Antibody replacements against a helical face of a Halioglobus DUF4398 protein

The surface covered by this antibody Fv was a helical face of the DUF4398 domain-containing protein from Halioglobus, where aliphatic and aromatic side chains lie among polar and charged ones. Every structure and binding effect described here was computed, and none was measured.

Target sequence: MKTLLSIPLFIAATHVSAACYSERPSEAPVLADGSVASKAEMLKSQEAVNDYVAKIRTFLDCNKSRLDDLEHNFYVNEAYSVAGAYNAELQEYRTRDVVAGR

Starting Fv: VH: QVQLVQSGAEVKKPGASVKVSCKASGYTFTGSNLHWVRQAPGQGLEWMGTIDPKDGETNYAQKFQGRVSMTRDTSTSTVYMELSSLRYEDTAVYYCARLLMPYNPPPLDDEDSDKDYWGQGTLVTVSS VL: QSVLTQPASVSGSPGQSITISCTGTSSDVGEYQYVSWYQQHPGKAPKLMIYEVSKRASGVSSRFSGSKSGNTASLTISGLQAEDEADYYCFSGTLSGIYVFGGGTKLTVL

In silico complex, binder last:
């Protein structure tokens, strides 16, 4: 029952300047499987991660005075988790040709 | 191989501006942020700011707000740092660097993802 | 603004272990999530030794280790050698893209 009782993070946007548009990040990107992905698919995943992390950063910057510590840390951890997941796939991608039988 | 090559040493008078360039090669230029770090003689390292070469977005250390401007030219894979209203204490070596960041993936075309890369440094001397 | 405080100097004898601390000045900014450590010999650019608190950079000896407890990160050098004599900087920042170096620690090997 945690989804509908979350504090709306956009309430304080009544004083938004031209430089502070922020949409709440909703969903982490689906990443390529490094064990089988093409170079193009890996590049697409890298771009998706960078864009998602940038969206989180913009959201946190625009809302930092309005977020409590728990919600702030949730999004910081989300950025961390997505980047870490991609780095794991990248490691698989880089090493798959050196594994025996690959 | 990743290389960051900076423009040559500069001598400037107080009150002038200096613009240092940093040309990147050996990786996808828009795939990673570049940072500027300076070091005055006998002093510690000082982070000045960063630029995202994809869209030109910058973040500056508070100390340099209003005096520093970072820009890039994607057609030449070059970033620029301009410091205005120079003072004697701005005498320093200025480095550009591609720093290893845990929450931003390294460029796919890196040979080694466990290191960062530094330019050779640019000495800026502010003297009357 | 956030500041990373390091001791100005530390010293040790060859073969000993030493630890350099790096303490944040604001606990309400949250904990430092990622800390890097740089080694710098005179006249050289800094060299990355440790990233993400405890991961060694490429080619770095296992004599170097990093850790973090609360608002303090630590760099430990075991089996101290003459070439370890250098300046050491911690470096950290936030996801929002603001970073800071510590003031630096001069390590002397006696």
């Amino acid at each position: 029952m945690k989804t509908l009782l979350s504090i709306p993070l956009f309430i304080a946007a009544t004083h938004v300047s031209a430089a502070c548009y922020s949409e709440r990040p909703s969903e982490a990107p689906v990443l390529a499987d490094g064990s089988v992905a093409s170079k193009a698919e890996m590049l697409k995943s890298q771009e998706a991660v960078n864009d998602y992390v940038a969206k989180i950063r913009t959201f946190l910057d625009c809302n930092k005075s309005r977020l409590d510590d728990l919600e702030h840390n949730f999004y910081v951890n989300e950025a961390y988790s997505v980047a870490g997941a991609y780095n794991a796939e990248l490691q698989e991608y880089r090493t798959r040709d050196v594994v025996a039988g690959r | 191989q990743v290389q960051l090559v900076q423009s040559g040493a500069e001598v400037k008078k107080p009150g002038a501006s200096v613009k240092v360039s940093c040309k990147a090669s050996g990786y996808t230029f828009t795939g990673s942020n570049l940072h500027w770090v300076r070091q005055a003689p006998g002093q510690g390292l000082e982070w000045m700011g960063t630029i995202d070469p994809k869209d030109g977005e910058t973040n500056y250390a508070q100390k340099f707000q209003g005096r520093v401007s970072m820009t890039r030219d994607t057609s030449t894979s070059t970033v620029y740092m301009e410091l205005s209203s120079l003072r004697y204490e701005d005498t320093a070596v200025y480095y550009c660097a591609r720093l290893l960041m845990p929450y931003n993936p390294p460029p796919l075309d890196d040979e080694d993802s466990d290191k960062d890369y530094w330019g050779q440094g640019t000495l800026v001397t502010v003297s009357s | 603004q956030s500041v990373l405080t390091q001791p100005a100097s530390v010293s040790g004898s060859p073969g000993q272990s030493i630890t350099i601390s790096c303490t944040g000045t604001s606990s309400d900014v949250g904990e430092y999530q990622y800390v890097s450590w740089y080694q710098q010999h005179p006249g050289k650019a800094p060299k990355l030794m440790i990233y993400e608190v405890s991961k060694r950079a490429s080619g770095v000896s296992s004599r170097f280790s990093g850790s973090k407890s609360g608002n303090t990160a630590s760099l430990t050098i075991s089996g101290l050698q003459a070439e370890d004599e250098a300046d050491y900087y911690c470096f950290s920042g936030t996801l929002s893209g603001i970073y800071v170096f510590g003031g630096g620690t001069k390590l002397t090997v006696l």

Antibody residues are labelled heavy or light and numbered sequentially along each chain, without an antibody numbering scheme. Each round was built on, and compared with, the best design so far, called the template.

Round 1. The first replacement was light Gly97 to Pro, in CDR-L3. The starting Fv could not be placed reliably on the target, so the glycine had no assignable contacts. Predicted affinity stayed about the same, and the template was kept. The placement remained uncertain with proline, leaving no sign that a stiffer backbone was useful here.

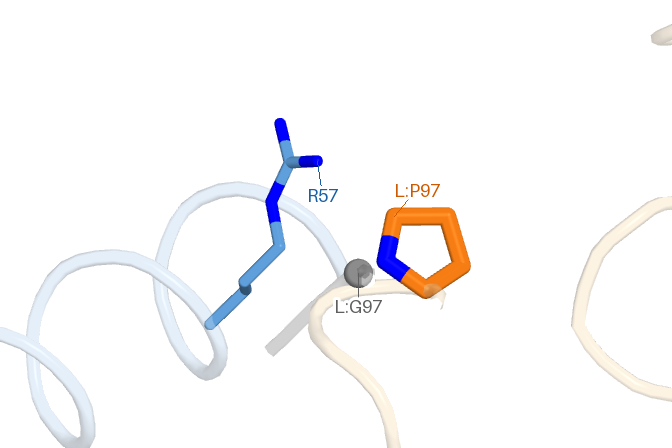
Light Gly97 to Pro, with the old side chain in gray, the new one in orange and target Arg57 in blue. Dashes in these pictures mark polar contacts in a single prediction; the text follows the consensus of the predictions, so the two can differ.

Round 2. Light Leu95 to Gln changed another CDR-L3 residue whose partners were unknown. The variant came out behind in the prediction and was dropped. It had no dependable binding geometry either, so a cost from exchanging a hydrophobic side chain for a polar amide was only a plausible guess.

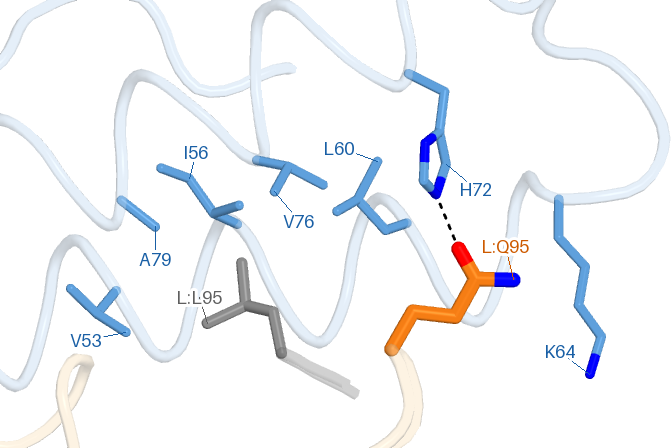
Light Leu95 to Gln, shown with target residues including Val53, Ile56, Leu60, Val76 and Ala79.

Round 3. Next door, light Ser96 to Asp put a negative charge in place of a small hydroxyl group with no established contacts. The calculation disfavored it, and serine stayed. The complex was still too uncertain to show why.

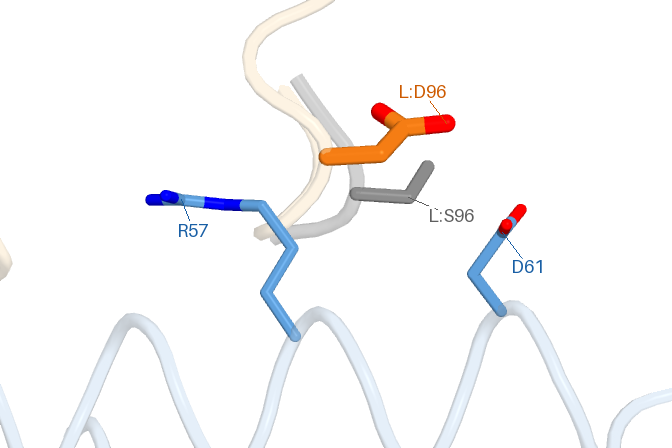
Light Ser96 to Asp, with target Arg57 and Asp61.

Round 4. Heavy Gly31 to Asp added an acidic side chain to CDR-H1, again at a position without trustworthy contacts. This design was predicted to bind more tightly and became the template. The Fv could now be placed on the target, although heavy Asp31 only grazed target Gln46. Such a light touch hardly explained the gain, and replacing a flexible glycine may also have steadied the loop.

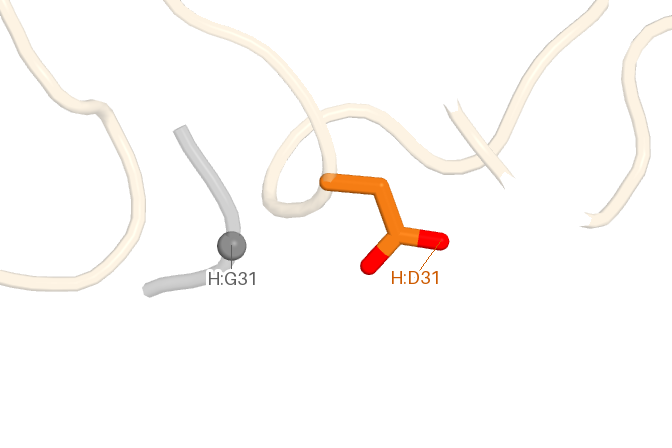
Heavy Gly31 to Asp, with no target residue near enough to be drawn.

Round 5. Two replacements came together: heavy Pro106 to Arg in CDR-H3 and light Glu31 to Leu in CDR-L1. The proline had rested against target Leu90 and made a backbone hydrogen bond to target Gln46, while the glutamate had just brushed target His72. Predicted affinity increased greatly, and both were carried forward. Heavy Arg106 lay against target Asn87 and hydrogen-bonded to it through the backbone, whereas light Leu31 found no lasting partner. Heavy Tyr103 gained packing against target Val76, heavy Leu108 exchanged contact with target Leu90 for a backbone hydrogen bond to target Gln46, and heavy Ser113 lost its hydrogen bond to target Gln91. Removing a proline frees the backbone and restores an amide NH, which may have let CDR-H3 settle differently, but neither replacement was tested alone.

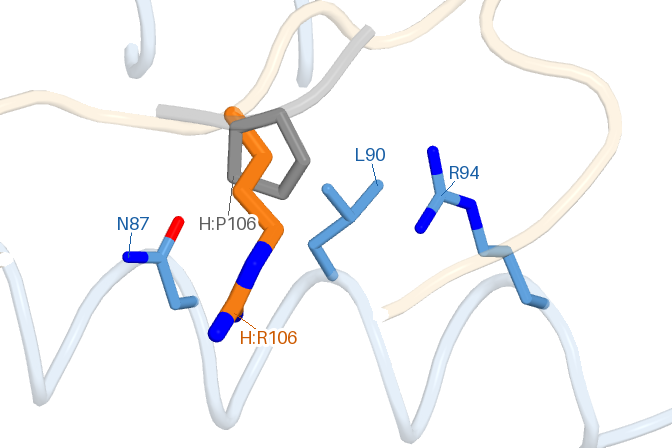
Heavy Pro106 to Arg, with target Asn87, Leu90 and Arg94.

Round 6. Heavy Pro105 to Met altered a CDR-H3 residue nestled among target Gln46, Val49, Asn50 and Tyr86. The replacement was expected to reduce affinity and was not kept. Methionine retained those neighbors and reached target Ala83, but the Fv shifted. Heavy Tyr103 left target Val76 and Ala79 and hydrogen-bonded to target Arg57, while light Gln33 came against target Tyr80. The compact, rigid proline probably held the loop where the tyrosine could pack, and the new contacts apparently did not compensate.

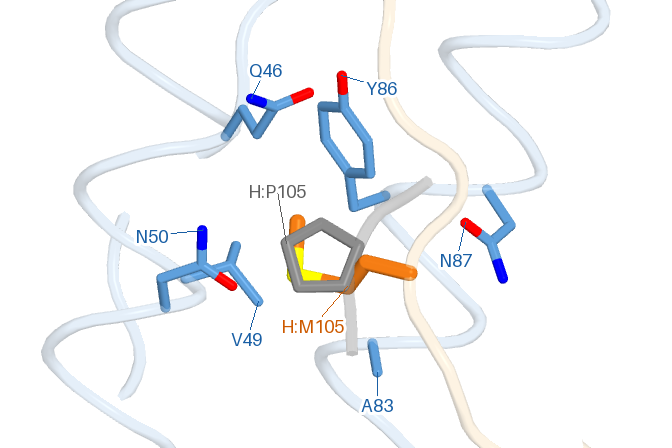
Heavy Pro105 to Met, among target Gln46, Val49, Asn50, Ala83, Tyr86 and Asn87.

Round 7. Heavy Asn104 to Ser shortened a CDR-H3 residue whose backbone hydrogen-bonded to target Asn87. Serine came out ahead in the prediction and joined the template. The same bond persisted, so the contacts did not account for the difference. A smaller side chain may have fitted more easily where the loop ran close to the helix.

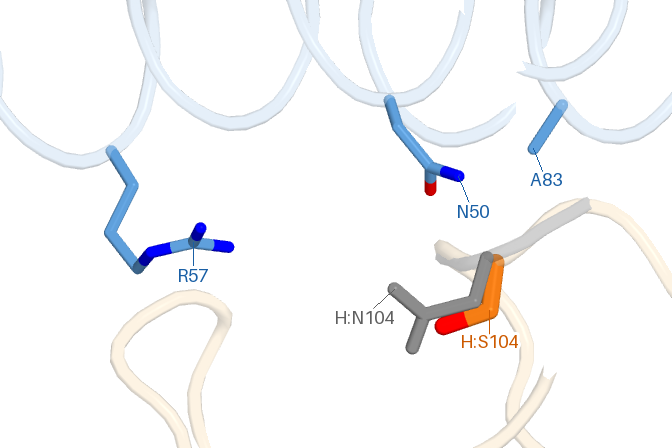
Heavy Asn104 to Ser, with target Asn50, Arg57 and Ala83.

Round 8. Heavy Met101 to Asp changed a CDR-H3 position that had no persistent contact with the target. The calculation favored the aspartate, and it was retained. It made no regular contact either. Any benefit was presumably indirect, perhaps through loop shape or overall charge.

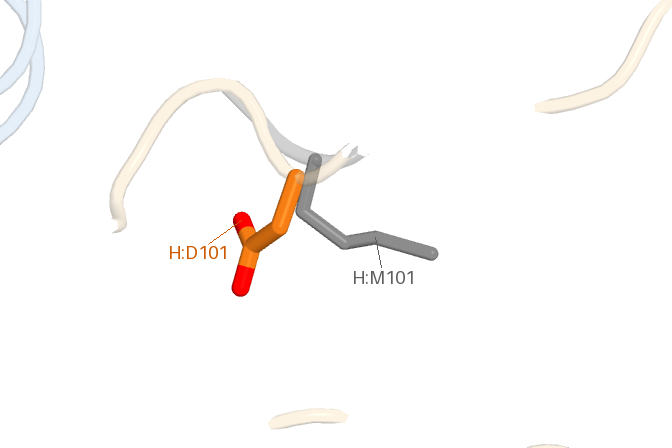
Heavy Met101 to Asp, with no target residue within drawing distance.

Round 9. Heavy Arg106 to Lys exchanged one long, positive side chain for another at a position that packed and backbone-bonded against target Asn87. Predicted affinity was essentially unchanged, so arginine remained. Lysine reproduced both interactions, suggesting that the guanidinium group was not specifically needed.

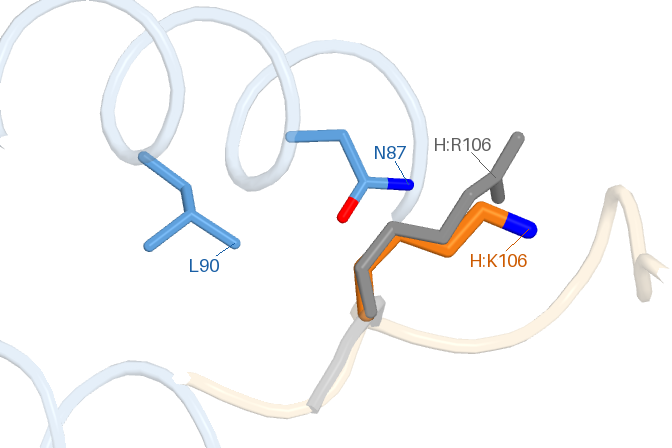
Heavy Arg106 to Lys, beside target Asn87 and Leu90.

Round 10. Heavy Ser104 to Gly removed the side chain from the other residue with a backbone bond to target Asn87. The two designs came out about level in the prediction, and the template kept serine. Glycine preserved the bond. Since it matched serine, which had outperformed asparagine, small size seemed to matter more than the hydroxyl.

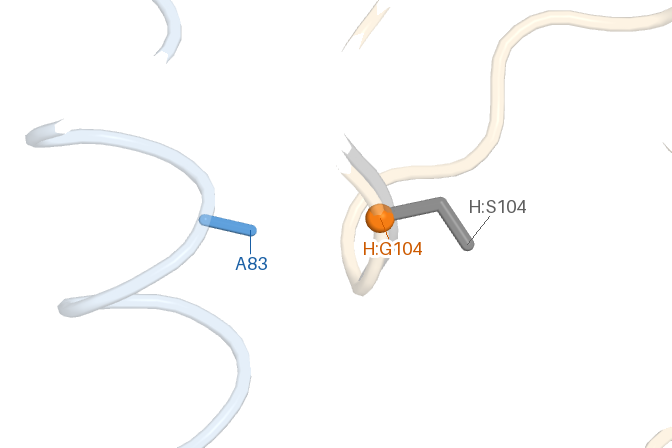
Heavy Ser104 to Gly, near target Ala83.

Round 11. Heavy Pro107 to Ala took the ring out of a CDR-H3 residue whose backbone hydrogen-bonded to target Arg94. The calculation showed no real preference, and proline stayed. Alanine made the same bond, so the ring appeared dispensable at this position.

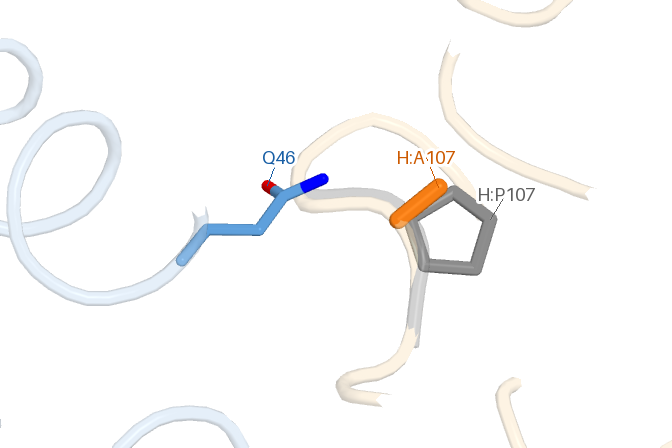
Heavy Pro107 to Ala, with target Gln46.

Round 12. In CDR-L1, light Val29 to His enlarged a side chain that leaned on target His72. The variant was predicted to bind about as tightly as the template and was not adopted. Histidine packed against the same residue, suggesting that this spot could take either a branched aliphatic group or a polar ring.

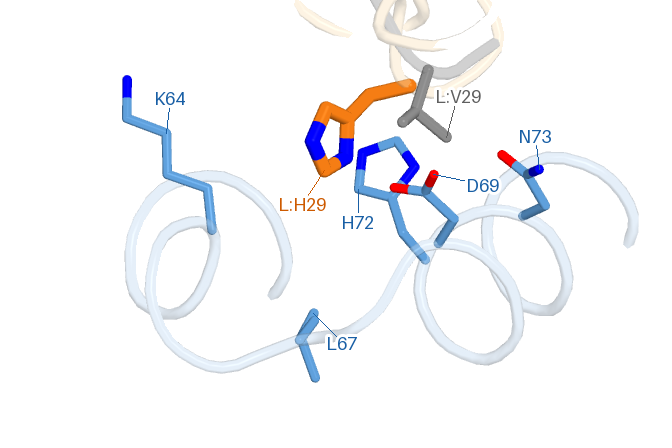
Light Val29 to His, with target Lys64, Leu67, Asp69, His72 and Asn73.

Round 13. Light Glu52 to Trp replaced a CDR-L2 residue that both lay against target Tyr80 and hydrogen-bonded to it. Predicted affinity hardly moved, leaving the template as it was. Tryptophan kept the packing but lost the bond. Elsewhere, heavy Arg106 gained a backbone hydrogen bond to target Gln46 and heavy Ser113 bonded to target Gln91, while light Leu95 came away from target Val76. These gains and losses may have roughly cancelled.

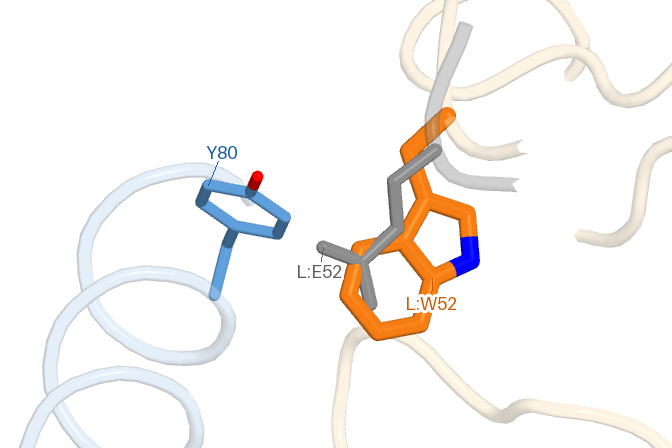
Light Glu52 to Trp, beside target Tyr80.

Round 14. Light Gly30 to Ser added a side chain at a CDR-L1 position with no consistent target contact. The design was predicted to bind more weakly and was set aside. The serine reached target Val76, light Ser27 formed hydrogen bonds to target Asp69 and, through the backbone, Asn73, and light Asp28 met target His72. However, target Tyr80 lost its packing with heavy Pro102 and its hydrogen bond with light Glu52, and the backbone bond from heavy Ser104 to target Asn87 disappeared. Closer engagement at one end of the site seemingly came at the expense of more valuable contacts in the middle.

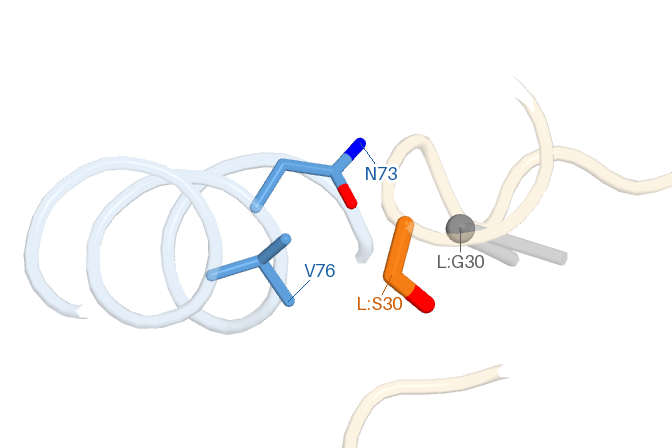
Light Gly30 to Ser, with target Asn73 and Val76.

Round 15. Light Val29 to Thr was paired with light Leu95 to Lys. The valine had touched target His72, while the leucine had covered target Val76 and Ala79 and made a backbone hydrogen bond to target Arg57. Predicted affinity decreased sharply, and neither replacement was kept. All those contacts vanished: light Thr29 only skimmed target Asp69 and Asn73, and light Lys95 scarcely reached target Leu60. Putting a charge over a hydrophobic patch was a likely cause, consistent with the glutamine result in round 2, but the threonine's share could not be separated.

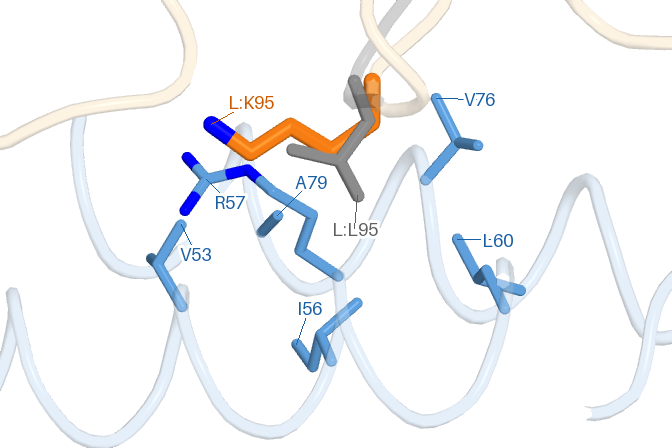
Light Leu95 to Lys, with target Val53, Ile56, Arg57, Leu60, Val76 and Ala79.

The best design overall was the template established in round 8. It carried heavy Gly31 to Asp, heavy Met101 to Asp, heavy Asn104 to Ser, heavy Pro106 to Arg and light Glu31 to Leu. It came out far ahead of the starting Fv in the prediction, with a confidently modelled interface.

Final Fv: VH: QVQLVQSGAEVKKPGASVKVSCKASGYTFTDSNLHWVRQAPGQGLEWMGTIDPKDGETNYAQKFQGRVSMTRDTSTSTVYMELSSLRYEDTAVYYCARLLDPYSPRPLDDEDSDKDYWGQGTLVTVSS VL: QSVLTQPASVSGSPGQSITISCTGTSSDVGLYQYVSWYQQHPGKAPKLMIYEVSKRASGVSSRFSGSKSGNTASLTISGLQAEDEADYYCFSGTLSGIYVFGGGTKLTVL

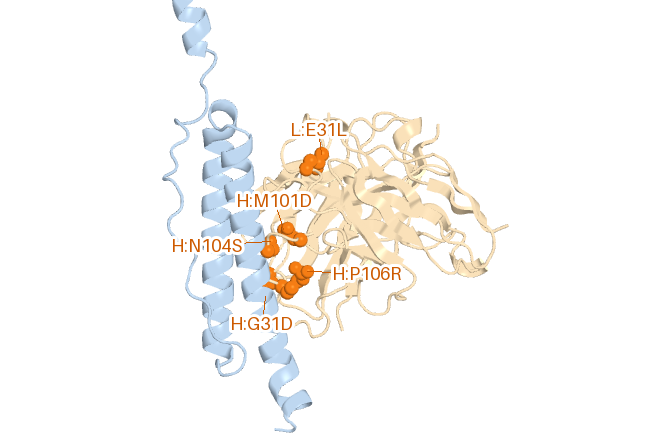
The whole final complex, with the target in pale blue, the Fv in pale orange and side chains that differ from the start as orange spheres.

In that model, CDR-H3 carried much of the interface. Heavy Pro102 and Tyr103 met target Tyr80, and heavy Tyr103 also covered target Val76 and Ala79. Heavy Pro105 sat among target Gln46, Val49, Asn50 and Tyr86, and heavy Leu108 lay against target Lys39, Met42, Leu43 and Tyr93. Backbone hydrogen bonds tied heavy Ser104 and Arg106 to target Asn87, and heavy Pro107, Leu108 and Asp110 to target Arg94, which also bonded to heavy Ser113. Around this loop, heavy Asp31 hydrogen-bonded to target Gln46, light Gln33 and Tyr34 bonded to target Asn77, light Tyr34 and Glu52 engaged target Tyr80, and light Leu95 shared the patch at target Val76 and Ala79.

For this target, the predictions favored hydrophobic cover over that patch, with leucine at light 95, and a CDR-H3 backbone able to reach target Asn87 and Arg94. They preferred proline at heavy 105, a small residue at heavy 104 and aspartate at heavy 31 and 101. Arginine and lysine served about equally at heavy 106, both alongside light Leu31, and heavy 107, light 29 and light 52 each tolerated a different side chain. The predictions disfavored polar residues at light 95, aspartate at light 96, and replacements such as methionine at heavy 105 or serine at light 30, which added local contacts while disturbing those around target Val76, Ala79, Tyr80 or Asn87.